# Substitutions in a nanobody against an SMc04008-like domain-containing protein

The target is an SMc04008-like domain-containing protein from Pseudomonadota.

Target sequence: MAKLESNIELEAAAFRRLLAHLDERKDAQNIDLMNLAGFCRNCLSKWYKAAGEEQGIEIEYEDARELVYGMPYSEWKEKYQQKATAEQLARFNEKETDSQKAKEGNAE

Starting nanobody, numbered sequentially rather than by an antibody scheme: EVQLVESGGGLVQPGRSLTLSCAASGFIDDDTIAGWYRQAPGKQRELVAAIFQDSTSYADSVKGRFTISRDNAKNSIYLQMNSLRPEDTALYYCAARLPLSNRLYWGQGTQVTVSS

This is the structural model for those sequences.
């Protein structure tokens, strides 16, 4: 093919693989994902819920979280969530500082 | 777009308390990374306290005296400042990074002056 077209089934399979990978990496905390890429497992849950609502499908947030986490979020929080360290909480500062410098330096 | 507005600053005597409030114009929740920064004249802005979900952190100079909290129902972030010292004098800023945003949102700041 000269150009790959969008395919819902391929996109869904890729999304399921992403969720499976995150499930294999429960050591990667939501603060780590936020610091790295600006989203976390809860963000994926909100995206799923929002996509459903755009199609007229009402989805409860806790159900979307259960889909993304593979268990009720309360269970994941108890078993796998770690308290964020001071270093982790401070790191969002470093990334945003670089972004702010770029915007300020290129003021239009 | 989210706007952050700080309030609660003022002139206070050493040893007294103040509560700073930061009202957000949009929804904030547990997935928002939020913090309070301060900047004294001629110094760099420093992170004083941060919160994400159930986790909090504090600069060493304020541990045991300052407490950050969040009230999602009021779209607000707070800084309780106890046992204030002259070296806490600074312009205090609320800052937040929301999920799905590439920017850190800042308030305009509220002045805290600790002096006899």
């Amino acid at each position: 093919m000269a150009k790959l077209e969008s395919n819902i089934e391929l996109e869904a399979a890729a999304f399921r693989r992403l969720l499976a990978h995150l499930d294999e990496r429960k050591d990667a905390q939501n603060i780590d994902l936020m610091n790295l890429a600006g989203f976390c497992r809860n963000c994926l849950s909100k995206w799923y819920k929002a996509a459903g609502e755009e199609q007229g499908i009402e989805i409860e947030y806790e159900d979307a979280r259960e889909l993304v986490y593979g268990m009720p979020y309360s269970e994941w929080k108890e078993k796998y969530q770690q308290k964020a360290t001071a270093e982790q909480l401070a790191r969002f500062n470093e990334k945003e500082t670089d972004s702010q410098k770029a915007k300020e330096g290129n003021a239009e | 777009e989210v706007q952050l507005v700080e309030s609660g600053g003022g002139l206070v005597q050493p040893g007294r308390s103040l509560t700073l409030s930061c009202a957000a114009s949009g929804f904030i929740d547990d997935d928002t990374i939020a913090g309070w920064y301060r900047q004294a004249p001629g110094k760099q802005r420093e992170l004083v306290a941060a919160i994400f979900q159930d986790s909090t952190s504090y600069a060493d100079s304020v541990k045991g005296r300052f407490t950050i909290s969040r009230d999602n129902a009021k779209n607000s972030i707070y800084l309780q400042m106890n046992s204030l010292r002259p070296e806490d004098t600074a312009l205090y800023y609320c800052a937040a990074r929301l999920p799905l945003s590439n920017r850190l949102y800042w308030g305009q700041g509220t002045q805290v002056t600790v002096s006899s």

None of these binders has been made or assayed, and all structures and binding effects are predictions.

## 1. Asp54 to Pro

Changing binder Asp54 to Pro in CDR2 is predicted to weaken binding. Aspartate forms a salt bridge with target Lys77, whereas proline only grazes target Gln81. Loss of the charge pair is a likely cause, and the starting nanobody remains the working design.

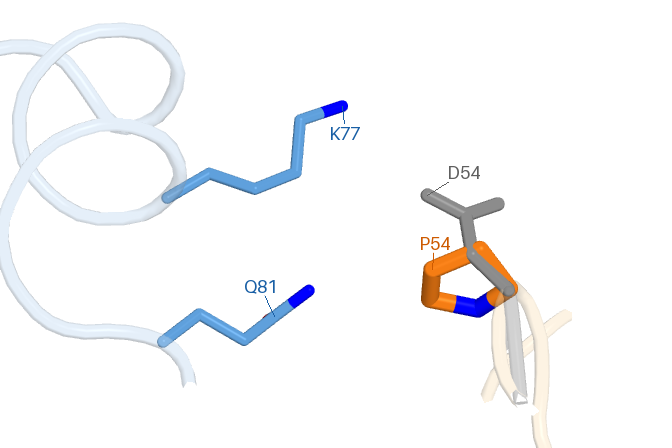
Asp54 to Pro near target Lys77 and Gln81, with the old side chain gray, the new one orange and target residues blue. The close-ups each come from a single predicted structure, whose polar contacts are dashed; the text follows the consensus of the predictions, so the two can differ.

## 2. Gln53 to Tyr and Arg97 to Trp

With Gln53 to Tyr in CDR2 and Arg97 to Trp in CDR3, the modelled interface deteriorates. Tyrosine gains hydrogen bonds to target Asn30 and Asn42, but tryptophan lacks arginine's bond to the backbone of target Phe92. Binder Asp31 and Leu100 also lose hydrogen bonds, so the losses may outweigh the gains. Neither substitution is kept.

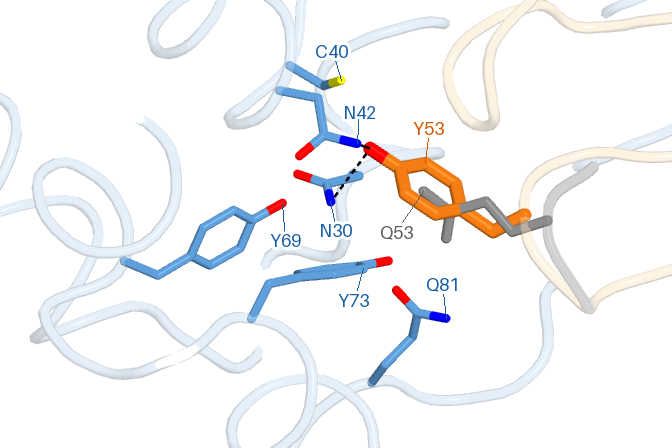
Gln53 to Tyr among target Asn30, Asn42, Tyr73 and Gln81.

## 3. Asp31 to Leu

The predicted effect of Asp31 to Leu in CDR1 is strongly negative. Aspartate hydrogen-bonds to target Asn42 and pairs with target Lys46. Leucine touches both but can form neither polar interaction, which suggests that filling this space is not enough.

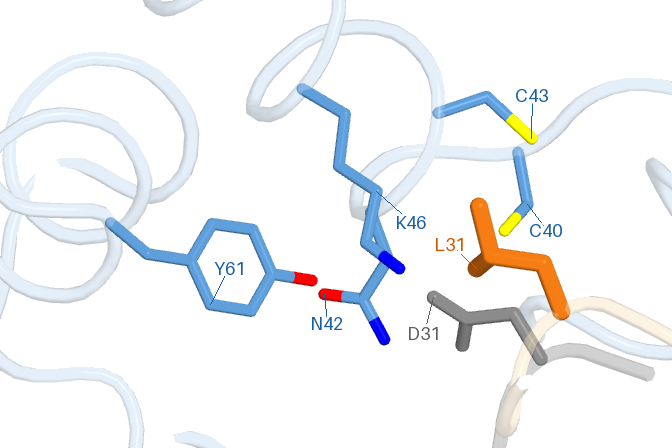
Asp31 to Leu beside target Asn42, Cys43 and Lys46.

## 4. Thr56 to Leu, Ser57 to Val and Pro99 to Met

The mutant combining Thr56 to Leu and Ser57 to Val in CDR2 with Pro99 to Met in CDR3 is inferior by the score. Leu56 makes no lasting contact, and Val57 adds one with target Leu89. Met99 gives up target Met34, while neighboring Leu100 loses target Trp47 and its backbone hydrogen bond to target Gly38. Proline may help shape the loop, although its role is not isolated.

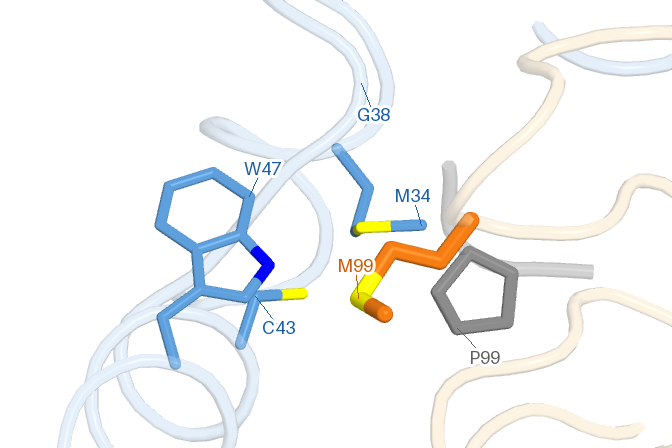
Pro99 to Met with target Met34, Gly38, Cys43 and Trp47.

## 5. Ile51 to Met and Phe52 to Ser

Pairing Ile51 to Met with Phe52 to Ser in CDR2 is computed to be unfavorable. Position 51 only skims target Leu89 in either form. Phe52 lies against target Asn30, Ile31 and Met34, a patch that the small serine largely vacates, making the missing ring the likelier cause.

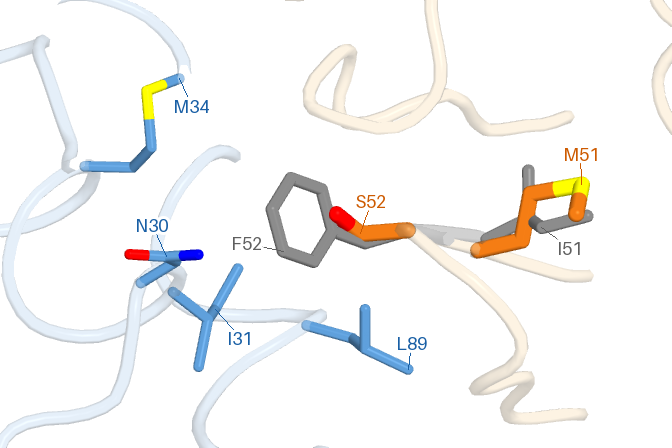
Phe52 to Ser and Ile51 to Met near target Asn30, Ile31, Met34 and Leu89.

## 6. Ile33 to Leu and Phe52 to Ala

When Ile33 to Leu in CDR1 accompanies Phe52 to Ala, the modelled interface deteriorates sharply. Binder Ile33 contacts target Ile31, Met34 and Phe92, of which leucine retains only Phe92. Ala52 hardly reaches the target. Together the substitutions appear to uncover the hydrophobic surface of target Ile31 and Met34.

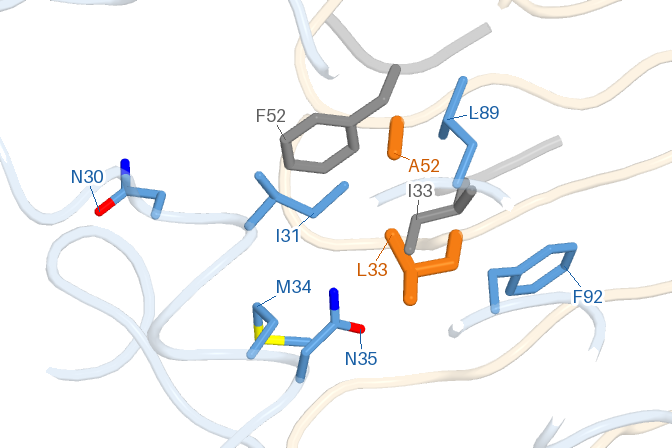
Ile33 to Leu and Phe52 to Ala facing target Ile31, Met34 and Phe92.

## 7. Phe52 to Met

On its own, Phe52 to Met is predicted to weaken binding greatly. Methionine still meets target Asn30, Ile31 and Met34, so the contacts do not explain the result. A flexible chain may substitute poorly for a flat, rigid ring.

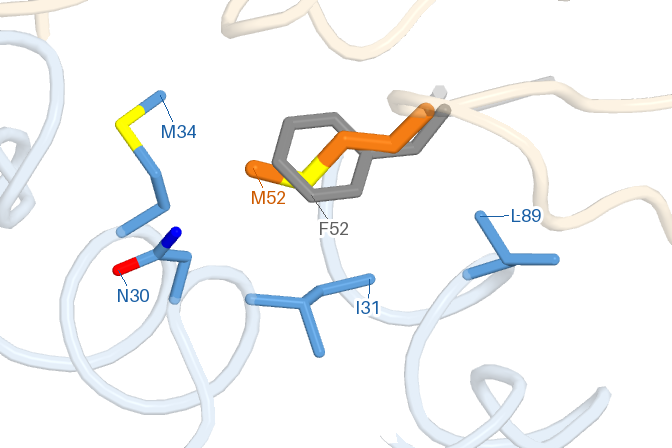
Phe52 to Met against target Asn30, Ile31 and Met34.

## 8. Ser55 to Ile

The predicted effect of Ser55 to Ile in CDR2 is roughly neutral. Isoleucine forfeits serine's hydrogen bond to the backbone of target Ala84 but adds contact with target Gln81. Polar interactions elsewhere are both gained and lost. The changes seem to cancel, and the substitution is not adopted.

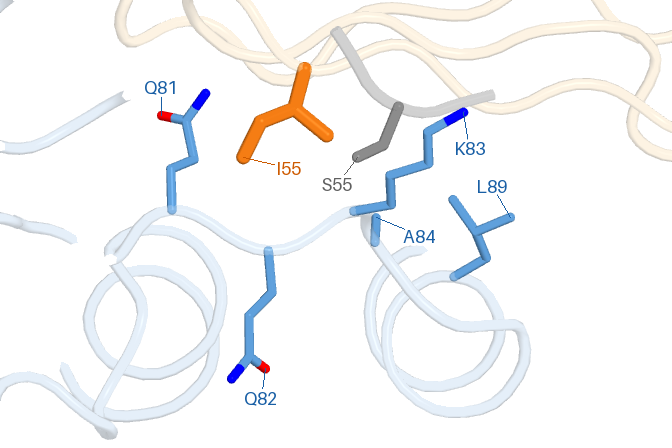
Ser55 to Ile beside target Gln81, Lys83 and Ala84.

## 9. Ile51 to Leu, Ser57 to Phe and Leu98 to Tyr

A mutant with Ile51 to Leu and Ser57 to Phe in CDR2, plus Leu98 to Tyr in CDR3, is about level with the working design by the score. Phe57 keeps target Ala86 and reaches target Leu89, but binder Ile33 loses target Ile31, perhaps offsetting that gain. Leu51 and Tyr98 have no persistent partners. The working design is unchanged.

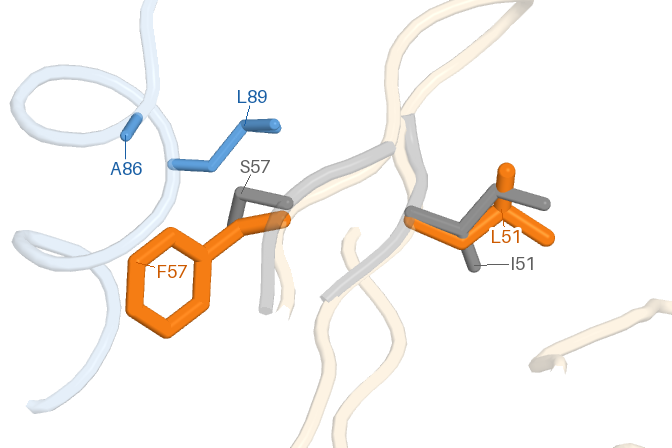
Ser57 to Phe and Ile51 to Leu with target Ala86 and Leu89.

## 10. Asp31 to His

Asp31 to His is computed to be unfavorable. Histidine rests against target Lys46 without the salt bridge, and the hydrogen bond to target Asn42 disappears. A mostly neutral ring apparently cannot replace the carboxylate.

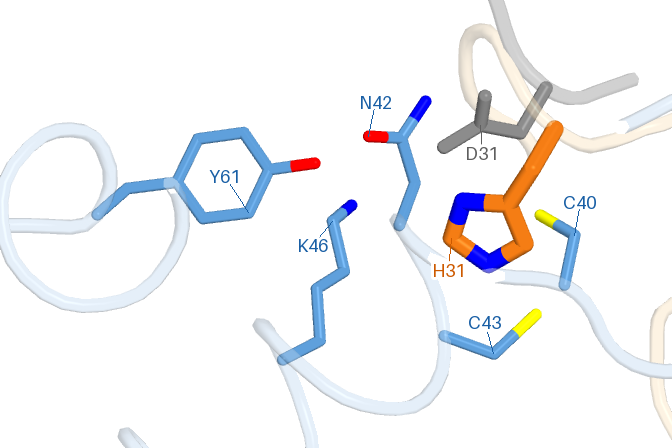
Asp31 to His near target Asn42 and Lys46.

## 11. Phe52 to Ile

With Phe52 to Ile, the mutant is far inferior by the score. Isoleucine contacts target Ile31 and Leu89 but abandons Asn30 and Met34. As with methionine, hydrophobicity alone seems insufficient without the ring's shape.

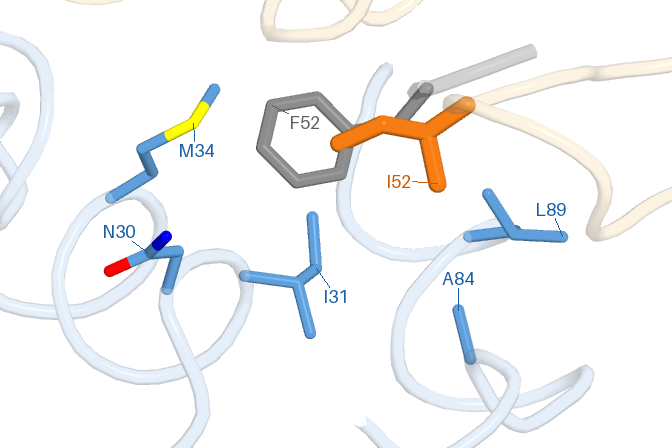
Phe52 to Ile among target Asn30, Ile31, Met34 and Leu89.

## 12. Gly35 to Val, Ser55 to Asp and Asn102 to Pro

On combining Gly35 to Val in CDR1, Ser55 to Asp in CDR2 and Asn102 to Pro in CDR3, the modelled interface improves. Valine supplies a nonpolar contact with target Phe92 where glycine had none. Aspartate preserves the hydrogen bond to the backbone of target Ala84 and adds a salt bridge to target Lys83. Position 102 has no stable contact before or after. The gains plausibly outweigh lost CDR3 interactions with target Gly38 and Cys43, and all three substitutions enter the working design.

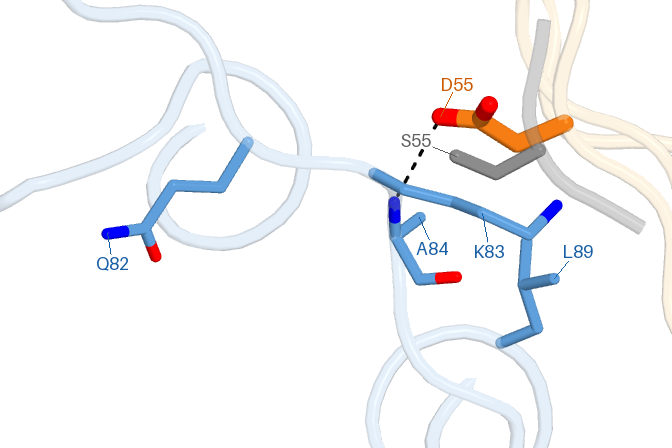
Ser55 to Asp beside target Lys83 and Ala84.

## 13. Phe52 to Met

Repeated in the new working design, Phe52 to Met has a strongly negative predicted effect. This time methionine keeps target Asn30 and Ile31 but loses Met34, again suggesting that the ring fits this patch better. Phe52 stays.

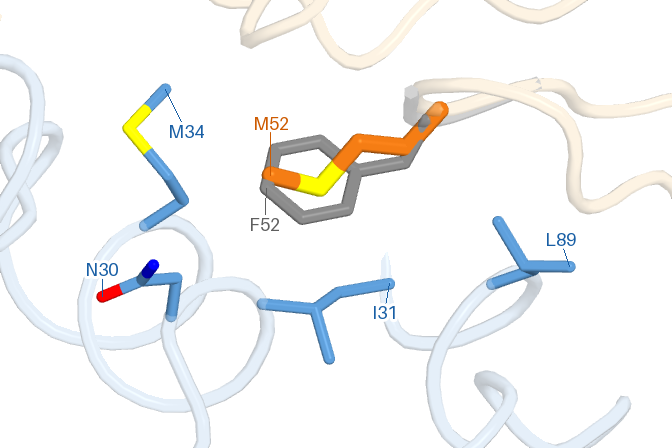
Phe52 to Met with target Asn30, Ile31, Met34 and Leu89.

## 14. Arg97 to Gln

Arg97 to Gln is predicted to strengthen binding. Arginine lies against target Met34 and Phe92 and hydrogen-bonds to the latter's backbone. Glutamine instead bonds to target Lys95, which binder Leu104 now also contacts. A neutral amide may suit the nearby lysine better than another positive charge does. Gln97 is carried forward.

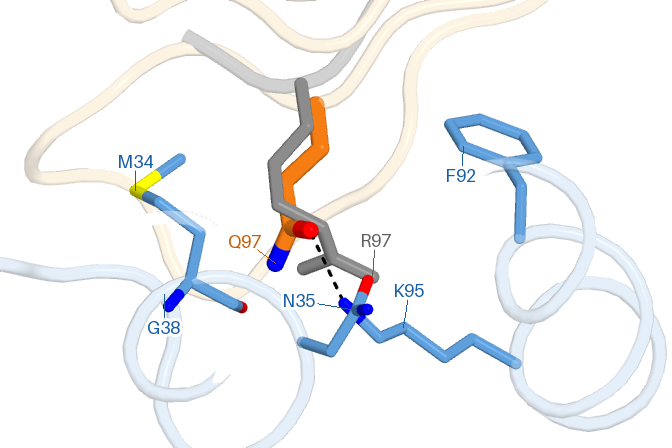
Arg97 to Gln near target Met34, Phe92 and Lys95.

## 15. Asp55 to Gly and Leu100 to Gly

Together, Asp55 to Gly and Leu100 to Gly are computed to be favorable. Gly55 loses the hydrogen bond to target Ala84 and only brushes that loop. Gly100 sheds leucine's contacts with target Cys43 and Trp47 but retains the backbone bond to target Gly38, present again in the working design. Meanwhile, binder Ala50, Phe52 and Asp54 gain contacts with target Leu89, Ala84 and Lys83, respectively. The glycines may let other residues settle closer, and both join the working design.

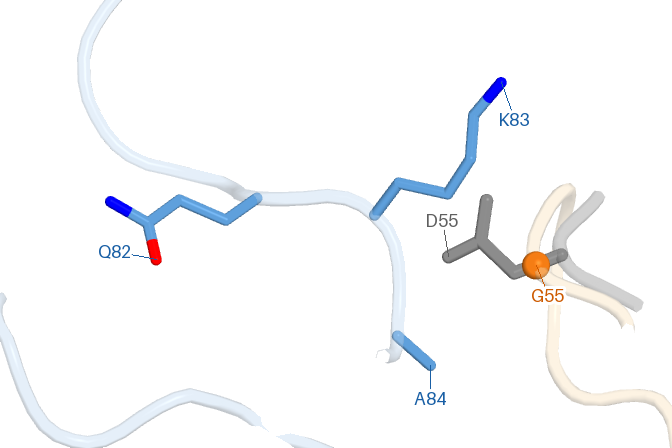
Asp55 to Gly alongside target Gln82, Lys83 and Ala84.

## 16. Val35 to Trp and Gly100 to Ile

With Val35 to Trp and Gly100 to Ile, the modelled interface deteriorates severely. Tryptophan keeps target Phe92 and bonds to the backbone of target Leu89, but Ile100 loses the bond to target Gly38. The link between binder Gln97 and target Lys95 also breaks. Added bulk at either site could be displacing the binder, and neither substitution is retained.

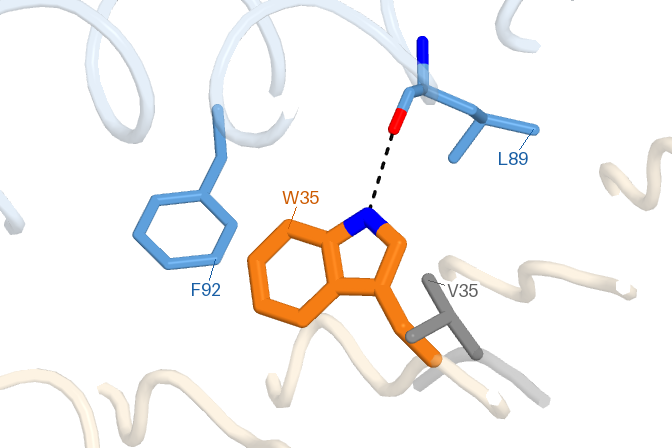
Val35 to Trp against target Leu89 and Phe92.

## 17. Asp31 to Gln

The Asp31 to Gln mutant is inferior by the score. Glutamine maintains the hydrogen bond to target Asn42 but not the salt bridge to target Lys46. Leucine and histidine also lack that bridge, pointing to negative charge as the important property.

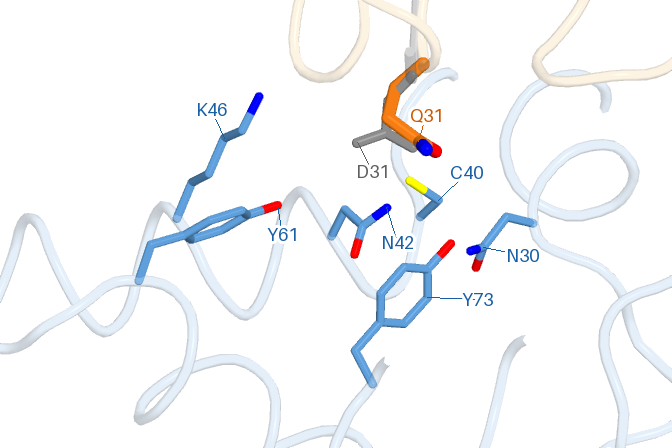
Asp31 to Gln with target Cys40, Asn42 and Lys46.

## 18. Val35 to Gly

Reverting Val35 to Gly is predicted to weaken binding. Contact with target Phe92 becomes marginal, and in the binder framework Tyr37 loses its hydrogen bond to target Asn93 while Leu47 parts from target Ala90. This single reversal supports a contribution from valine itself, first introduced in mutant 12.

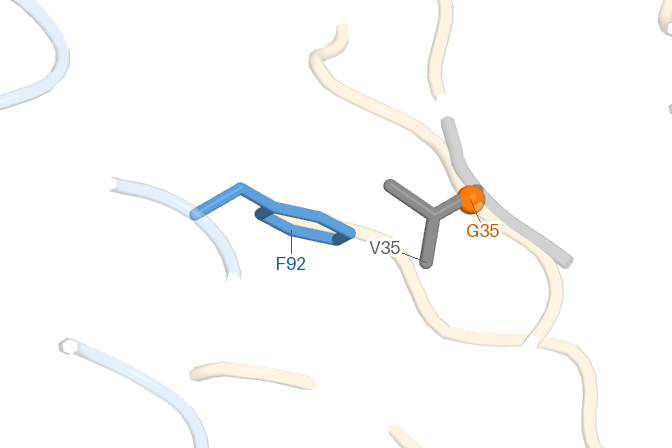
Val35 to Gly beside target Phe92.

## 19. Val35 to Ala and Pro99 to Gln

Combining Val35 to Ala with Pro99 to Gln has a strongly negative predicted effect. Alanine falls short of target Phe92, and Gln99 trades target Met34 for Asn42, Cys43 and Lys46. Binder Arg45 also loses a salt bridge with target Glu96. Reduced hydrophobic contact is a plausible cause, though the two substitutions cannot be separated.

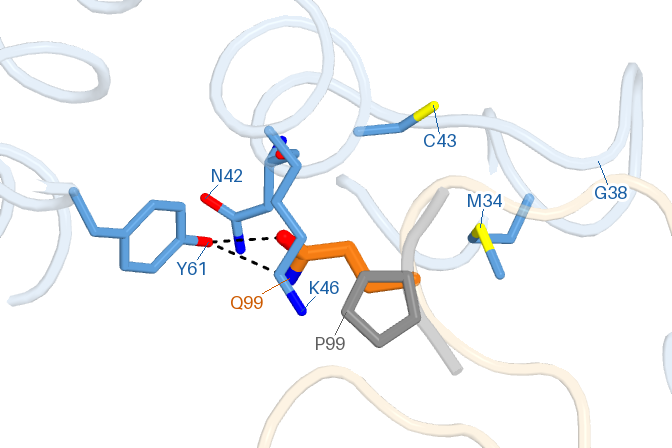
Pro99 to Gln among target Met34, Asn42, Cys43 and Lys46.

## Final design

The best design overall is mutant 15, which is far superior to the starting nanobody by the score and has a confidently predicted interface. Its net substitutions are Gly35 to Val, Ser55 to Gly, Arg97 to Gln, Leu100 to Gly and Asn102 to Pro.

Final sequence: EVQLVESGGGLVQPGRSLTLSCAASGFIDDDTIAVWYRQAPGKQRELVAAIFQDGTSYADSVKGRFTISRDNAKNSIYLQMNSLRPEDTALYYCAAQLPGSPRLYWGQGTQVTVSS

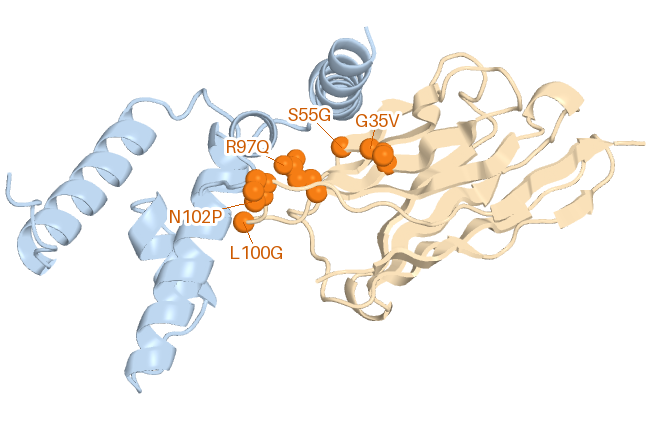
The final complex, with the target pale blue, the binder pale orange and side chains that differ from the start as orange spheres.

## What the target wants from a binder

The predictions favor a closely fitted hydrophobic surface over target Ile31, Met34 and Phe92. Binder Phe52 supplies an aromatic ring, and Val35 a compact nonpolar side chain. Ile33 and Pro99 complete this surface, although they are varied only alongside other positions.

Around that core, the models prefer a carboxylate at binder position 31 for target Asn42 and Lys46, aspartate over proline at 54, and a neutral amide at 97 for target Lys95. Glycines at binder positions 55 and 100 are favored as a pair, with the latter holding target Gly38 through its backbone.

The predictions argue against replacing the ring at binder position 52, even with an aliphatic hydrophobe, removing the charge at 31, shrinking Val35, or enlarging 35 and 100 together. A new local contact appears to help little when it comes at the expense of these interactions.